User: Which surface does this minibinder cover on its target, a KaiB domain-containing protein from Verrucomicrobiaceae?

Target: MSDALPPPSAFESLAAASAGQAGSRYLLRLYIAGPTVQSTRALVNLRKICEEHLRDRYDLEVFDLLEHPEMAQADQIIAAPTTVRISPGPVRRLIGDLSDTARVLRSLDLGPTLPAAS

Starting binder: PSKEELKESNRILYEEILKPYLGGEELTDEDYDEVVEYYLKFREENPGKLSWEKIVELAVREVLRERQ

Model: It covers the target's strand residue I32, the loop at P35 and T36, and the helix from V37 to K48, mainly using its own first and third helices. All structures and binding outcomes here are computed, and no experiment supports them.

User: What does E16G/E53L/L64I do in the first round?

Model: It is predicted to boost binding and becomes the parent sequence. Binder positions 16 and 53 give up salt bridges to target K48 and R47. The new L53 packs against target F11 as well as L43, while I64 stays off the interface. The pose shifts, and binder W52 gains a hydrogen bond to the backbone of target G34. Better hydrophobic burial may explain the gain, but no replacement is isolated.

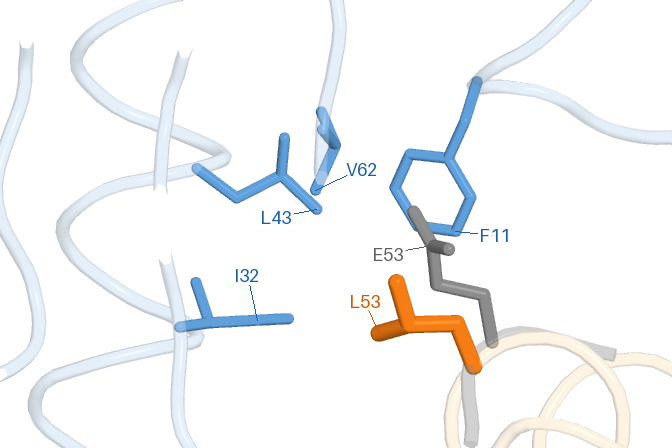
E53L near target F11, I32, L43 and V62, with the old binder laid onto the new pose, the old side chain gray, the new orange and target residues blue. Only one of the repeated predictions is pictured each time, with dashes for its possible hydrogen bonds; some don't hold up in repeat predictions, and the text doesn't count them.

User: What about E8F/I17H/W52I?

Model: That is a large predicted loss, with no reliable placement on the target. In the parent sequence, E8 touches target V37, I17 lies against target L43, V44 and R47, and W52 covers target I32 to P35 and hydrogen-bonds to D64. Losing the tryptophan's ring and making position 17 more polar could both be costly.

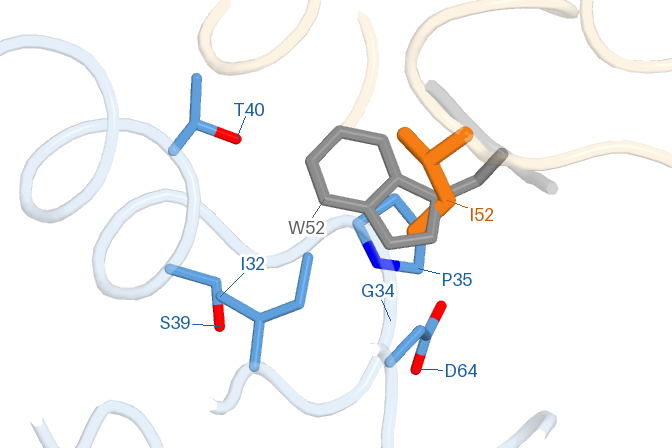
W52I near target I32, G34, P35 and D64, with the variant laid onto the earlier pose.

User: And I17L/L50I/E57D?

Model: Predicted binding is about level, so the parent sequence stays. Binder L17 keeps target L43 and R47 but leaves V44, suggesting that a similar hydrophobic side chain suffices. Position 50 only grazes target E67, and position 57 has no stable contact either way.

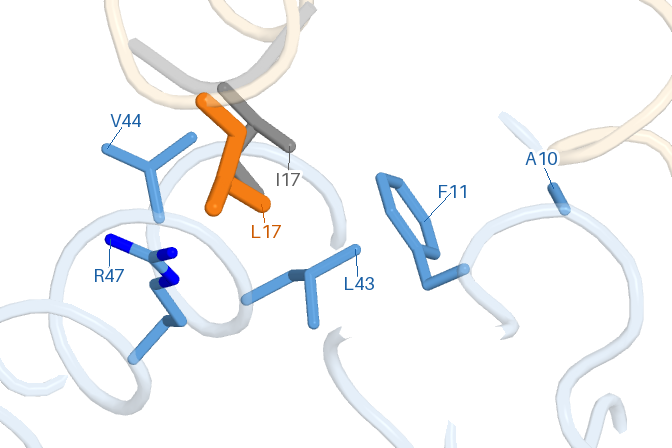
I17L beside target L43, V44 and R47.

User: How does N10F/R67K fare?

Model: It is a better predicted binder and takes over as the parent sequence. Binder F10 only brushes target P35, and K67 makes no lasting contact. Elsewhere, binder L13 and L18 now pack on target F11, and binder Y21 on target A10. The benefit may therefore be indirect, and neither replacement can be credited alone.

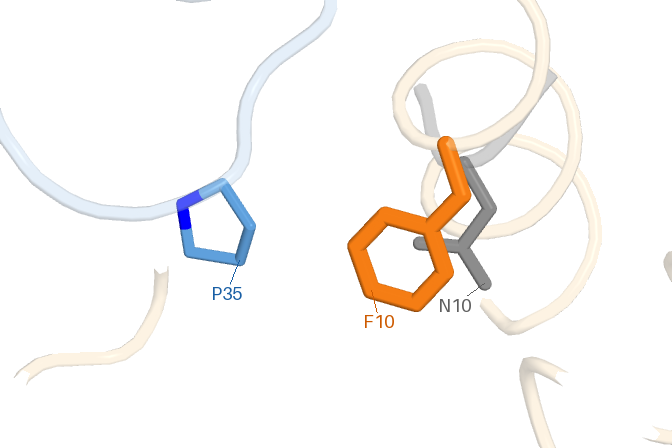
N10F near target P35.

User: What comes of I12L/V60A?

Model: Predicted binding hardly moves, and the parent sequence stands. Binder I12 sits against target T40, R41 and V44, whereas leucine touches these and V37 only lightly. Position 60 is off the interface. Binder S9 gains a hydrogen bond to the backbone of target T36, perhaps offsetting the looser fit.

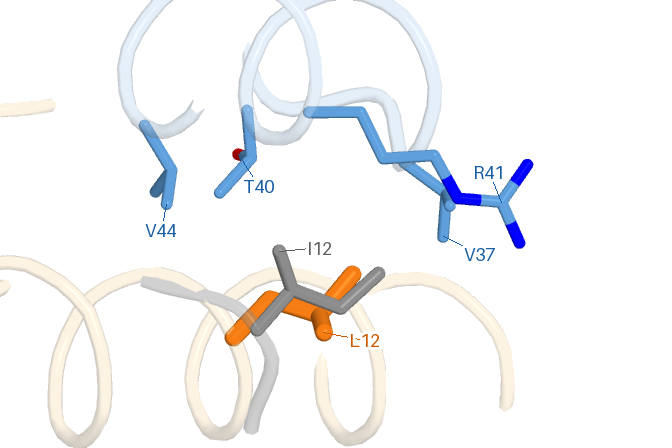
I12L among target V37, T40, R41 and V44.

User: What about E4A/Y21F/K54S?

Model: There is no clear predicted gain or loss, and nothing is kept. Binder position 21 loses its hydrogen bond to target R47 and its packing on A10 and L14, though the ring rests on R47. S54 drops the salt bridge to target E12, and position 4 remains out of contact. Packing on target F11 also recedes, so the contacts do not explain the tie.

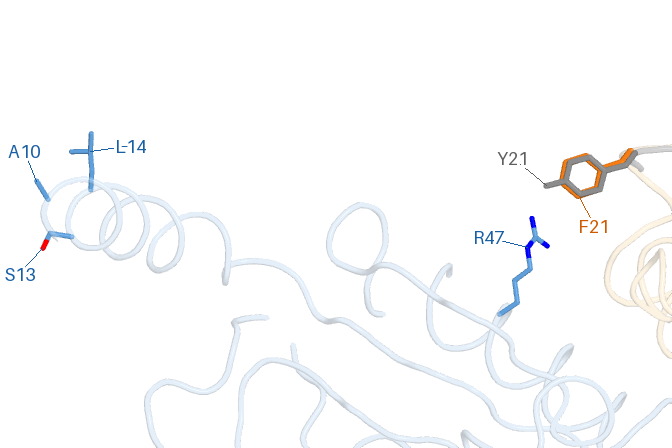
Y21F near target A10, L14 and R47.

User: And L6A/I12Y/L18W?

Model: These replacements are predicted to diminish binding sharply, leaving no trustworthy pose. In the parent sequence, L6 packs on target P35, I12 on the helix around target T40, and L18 on target F11. Shrinking the first and enlarging the others may spoil the fit along the binder's first helix.

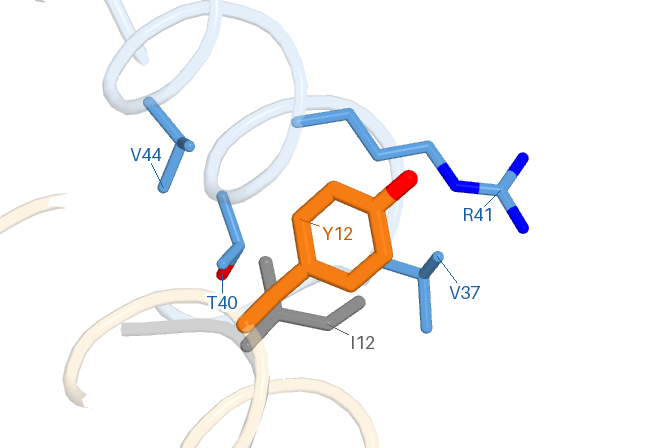
I12Y with target V37, T40, R41 and V44.

User: How does E5W/F10W/G16I do?

Model: It is a far poorer predicted binder, with no dependable docking. Tryptophan cannot copy binder E5's acceptance of a hydrogen bond from the backbone of target V37. Binder F10 and G16 lie just beside target P35 and V44, where extra bulk might not fit.

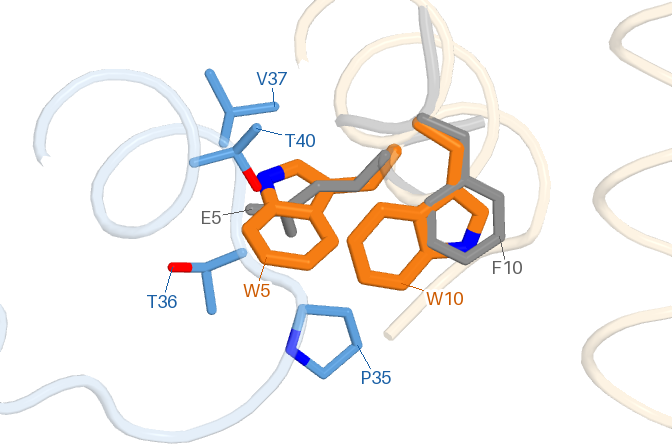
E5W/F10W near target P35, T36, V37 and T40, with the variant laid onto the earlier pose.

User: What happens with I12L/Y21F?

Model: Predicted binding is essentially unchanged, as is the parent sequence. Binder L12 again makes light contact, and F21 keeps target A10 and L14 while losing the hydrogen bond to R47. The tyrosine's hydroxyl appears dispensable.

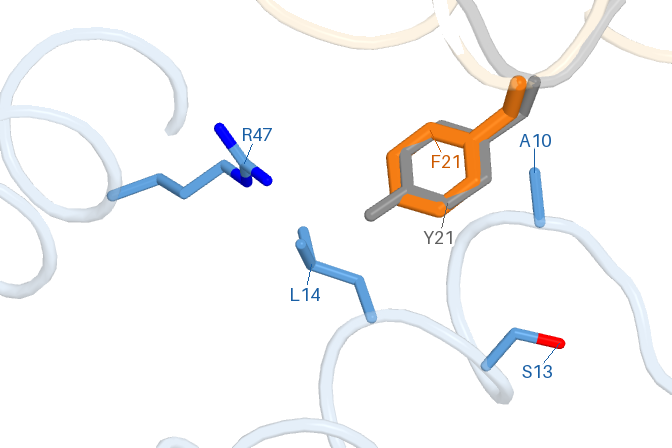
Y21F beside target A10, L14 and R47.

User: And E8G/I17V/L53Q?

Model: This round brings a predicted loss. Binder G8 scarcely reaches target V37, and the shorter V17 leaves target L14 and L43. Polar Q53 loses target F11 and only skims I32, L43 and V62. The pose shifts, plausibly because the hydrophobic patch around target L43 is less well filled.

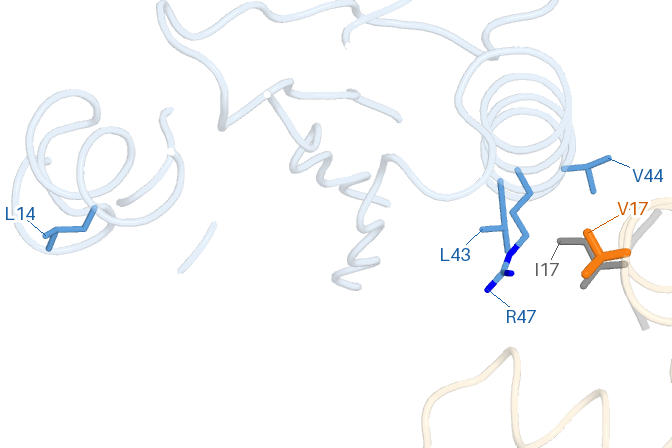
I17V with target L14, L43, V44 and R47.

User: What does P1A/L18W do?

Model: The pair is predicted to diminish binding. Alanine loses the contact that binder P1 makes with target P35. W18 still packs on target F11, but binder Y21 leaves target A10. Either lost packing at the terminus or the larger ring could be responsible.

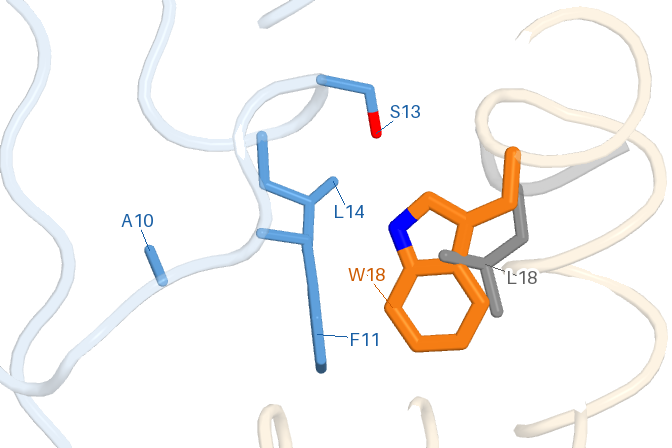
L18W near target A10, F11 and L14.

User: What about E4A/I12L/K54D?

Model: It is a comparable predicted binder and is not adopted. Binder A4 contacts nothing steadily, L12 fits loosely as before, and D54 forfeits the salt bridge to target E12. With both serine and aspartate tolerated at 54, that bridge seems to matter little.

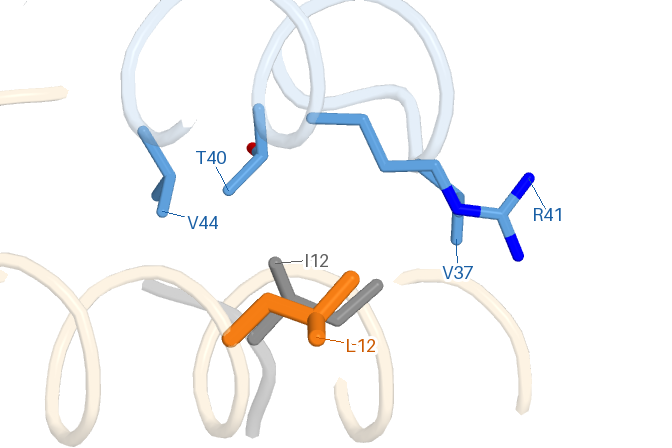
I12L next to target V37, T40, R41 and V44.

User: And F10N/I17P/L18F?

Model: A large predicted loss follows. Binder N10 and F18 lose touch with target P35 and F11, respectively. P17 retains only target V44, giving up L14, L43 and R47, and the pose moves. Proline lacks a backbone NH and may also distort the binder's first helix.

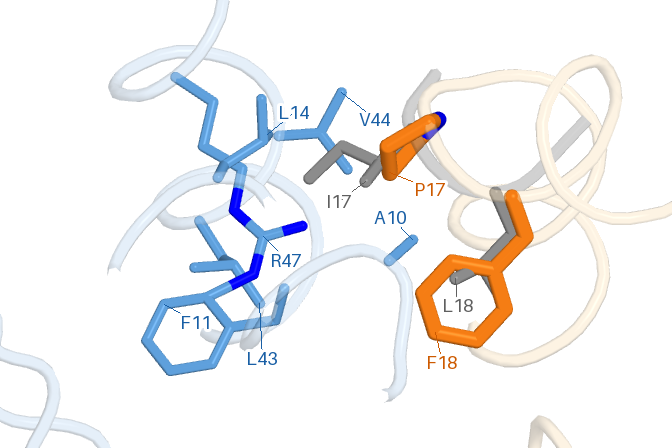
I17P/L18F near target F11, L14, L43, V44 and R47.

User: How does E5L/E8L/G16I fare?

Model: It is predicted to diminish binding severely, and no convincing complex forms. Binder E5 and E8 both rest on target V37, so leucines might seem suitable, but L5 cannot make the backbone hydrogen bond. Both variants with G16I also replace E5, so crowding at target V44 cannot be separated from losing that bond.

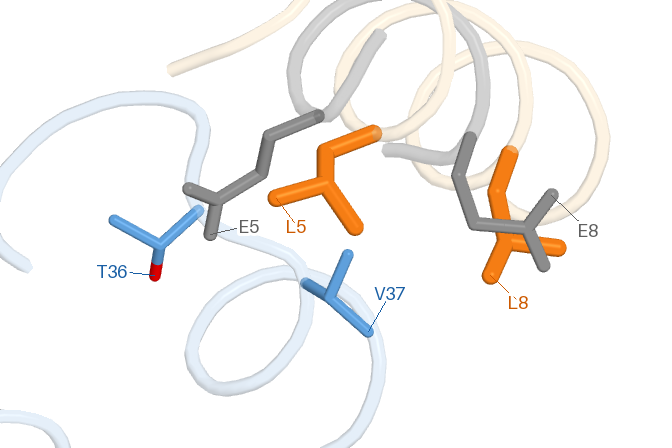
E5L/E8L near target T36 and V37.

User: What comes of I12T/L18E/L53F?

Model: The result is a much poorer predicted binder. Binder T12 keeps target T40 and R41 but loses V44. Charged E18 leaves target F11, and F53 moves from target F11 and L43 to I32 and V62. Binder P1 and E5 also disengage. Uncovering target F11 may contribute, though the round with K54S tolerates that.

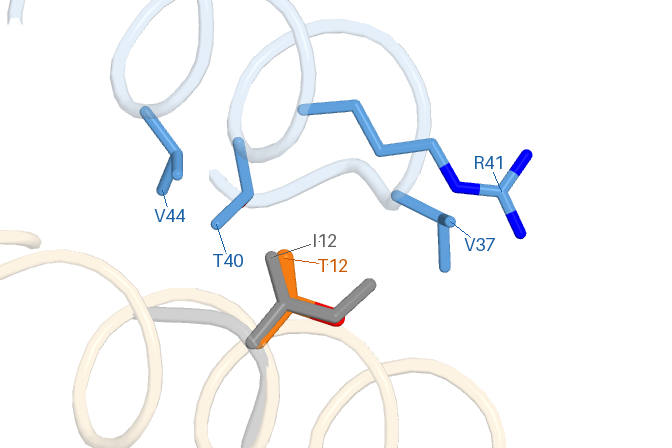
I12T with target V37, T40, R41 and V44.

User: What about S9R/F10Y/L50G?

Model: The predicted loss is large, and the binder's placement becomes uncertain. Binder S9 hydrogen-bonds to target T40 and the backbone of P35, a close fit that arginine probably cannot match. Binder F10 and L50 only graze target P35 and E67, but their replacements may contribute.

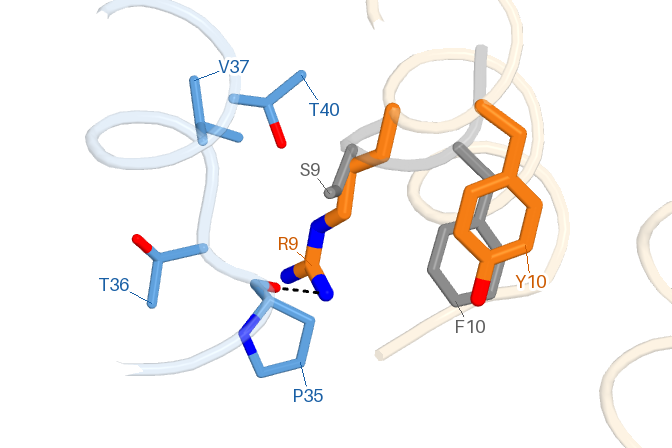
S9R/F10Y near target P35, T36, V37 and T40.

User: And E5Q/I12Y/Y39M?

Model: This set is predicted to diminish binding greatly. Binder Q5 loses the hydrogen bond to target V37 and barely reaches it, while M39 and P1 lose target P35. Y12 keeps target T40, R41 and V44, yet both variants carrying it fare badly. Its bulk may loosen the binder's nearby N-terminal end, though it is never tested alone.

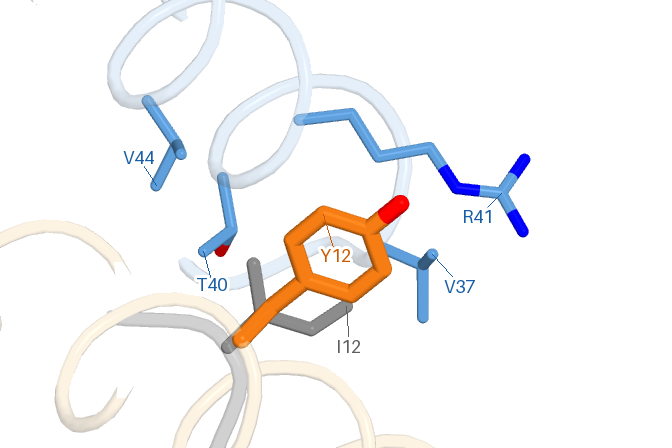
I12Y against target V37, T40, R41 and V44.

User: Which design is best overall?

Model: The one carrying N10F/E16G/E53L/L64I/R67K, a far better predicted binder than the start, with a confidently modelled interface.

Final binder: PSKEELKESFRILYEGILKPYLGGEELTDEDYDEVVEYYLKFREENPGKLSWLKIVELAVREVIREKQ

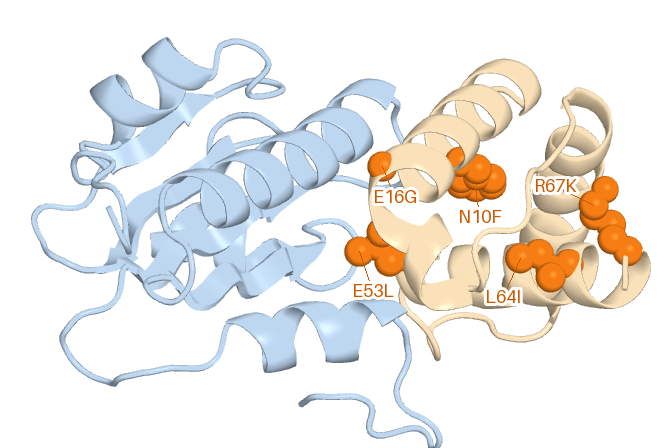
The final complex, with the target pale blue, the binder pale orange and side chains that differ from the start as orange spheres.

User: What does this target want from a binder?

Model: The predictions favor a polar grip near the target's loop, with hydrophobic cover beside it. Binder E5 and the small S9 hydrogen-bond to the target's P35 to T40 stretch, while binder P1 and L6 pack on P35. Binder W52 supplies a broad ring against target I32 to P35.

Isoleucine or leucine suits binder positions 12 and 17, along the target's T40 to R47 helix. Leucines at binder 13, 18 and 53 cover target F11, and binder 21 accepts tyrosine or phenylalanine. The better designs also carry F10 and G16, while positions 4, 54 and 60 tolerate the replacements tried.

Since replacements come in groups, the cautions are inferences. The predictions disfavor replacing binder E5 or W52, arginine at 9, tyrosine or threonine at 12, isoleucine at 16, a shorter, polar or helix-breaking residue at 17, aromatic or charged residues at 18, and glutamine or phenylalanine at 53.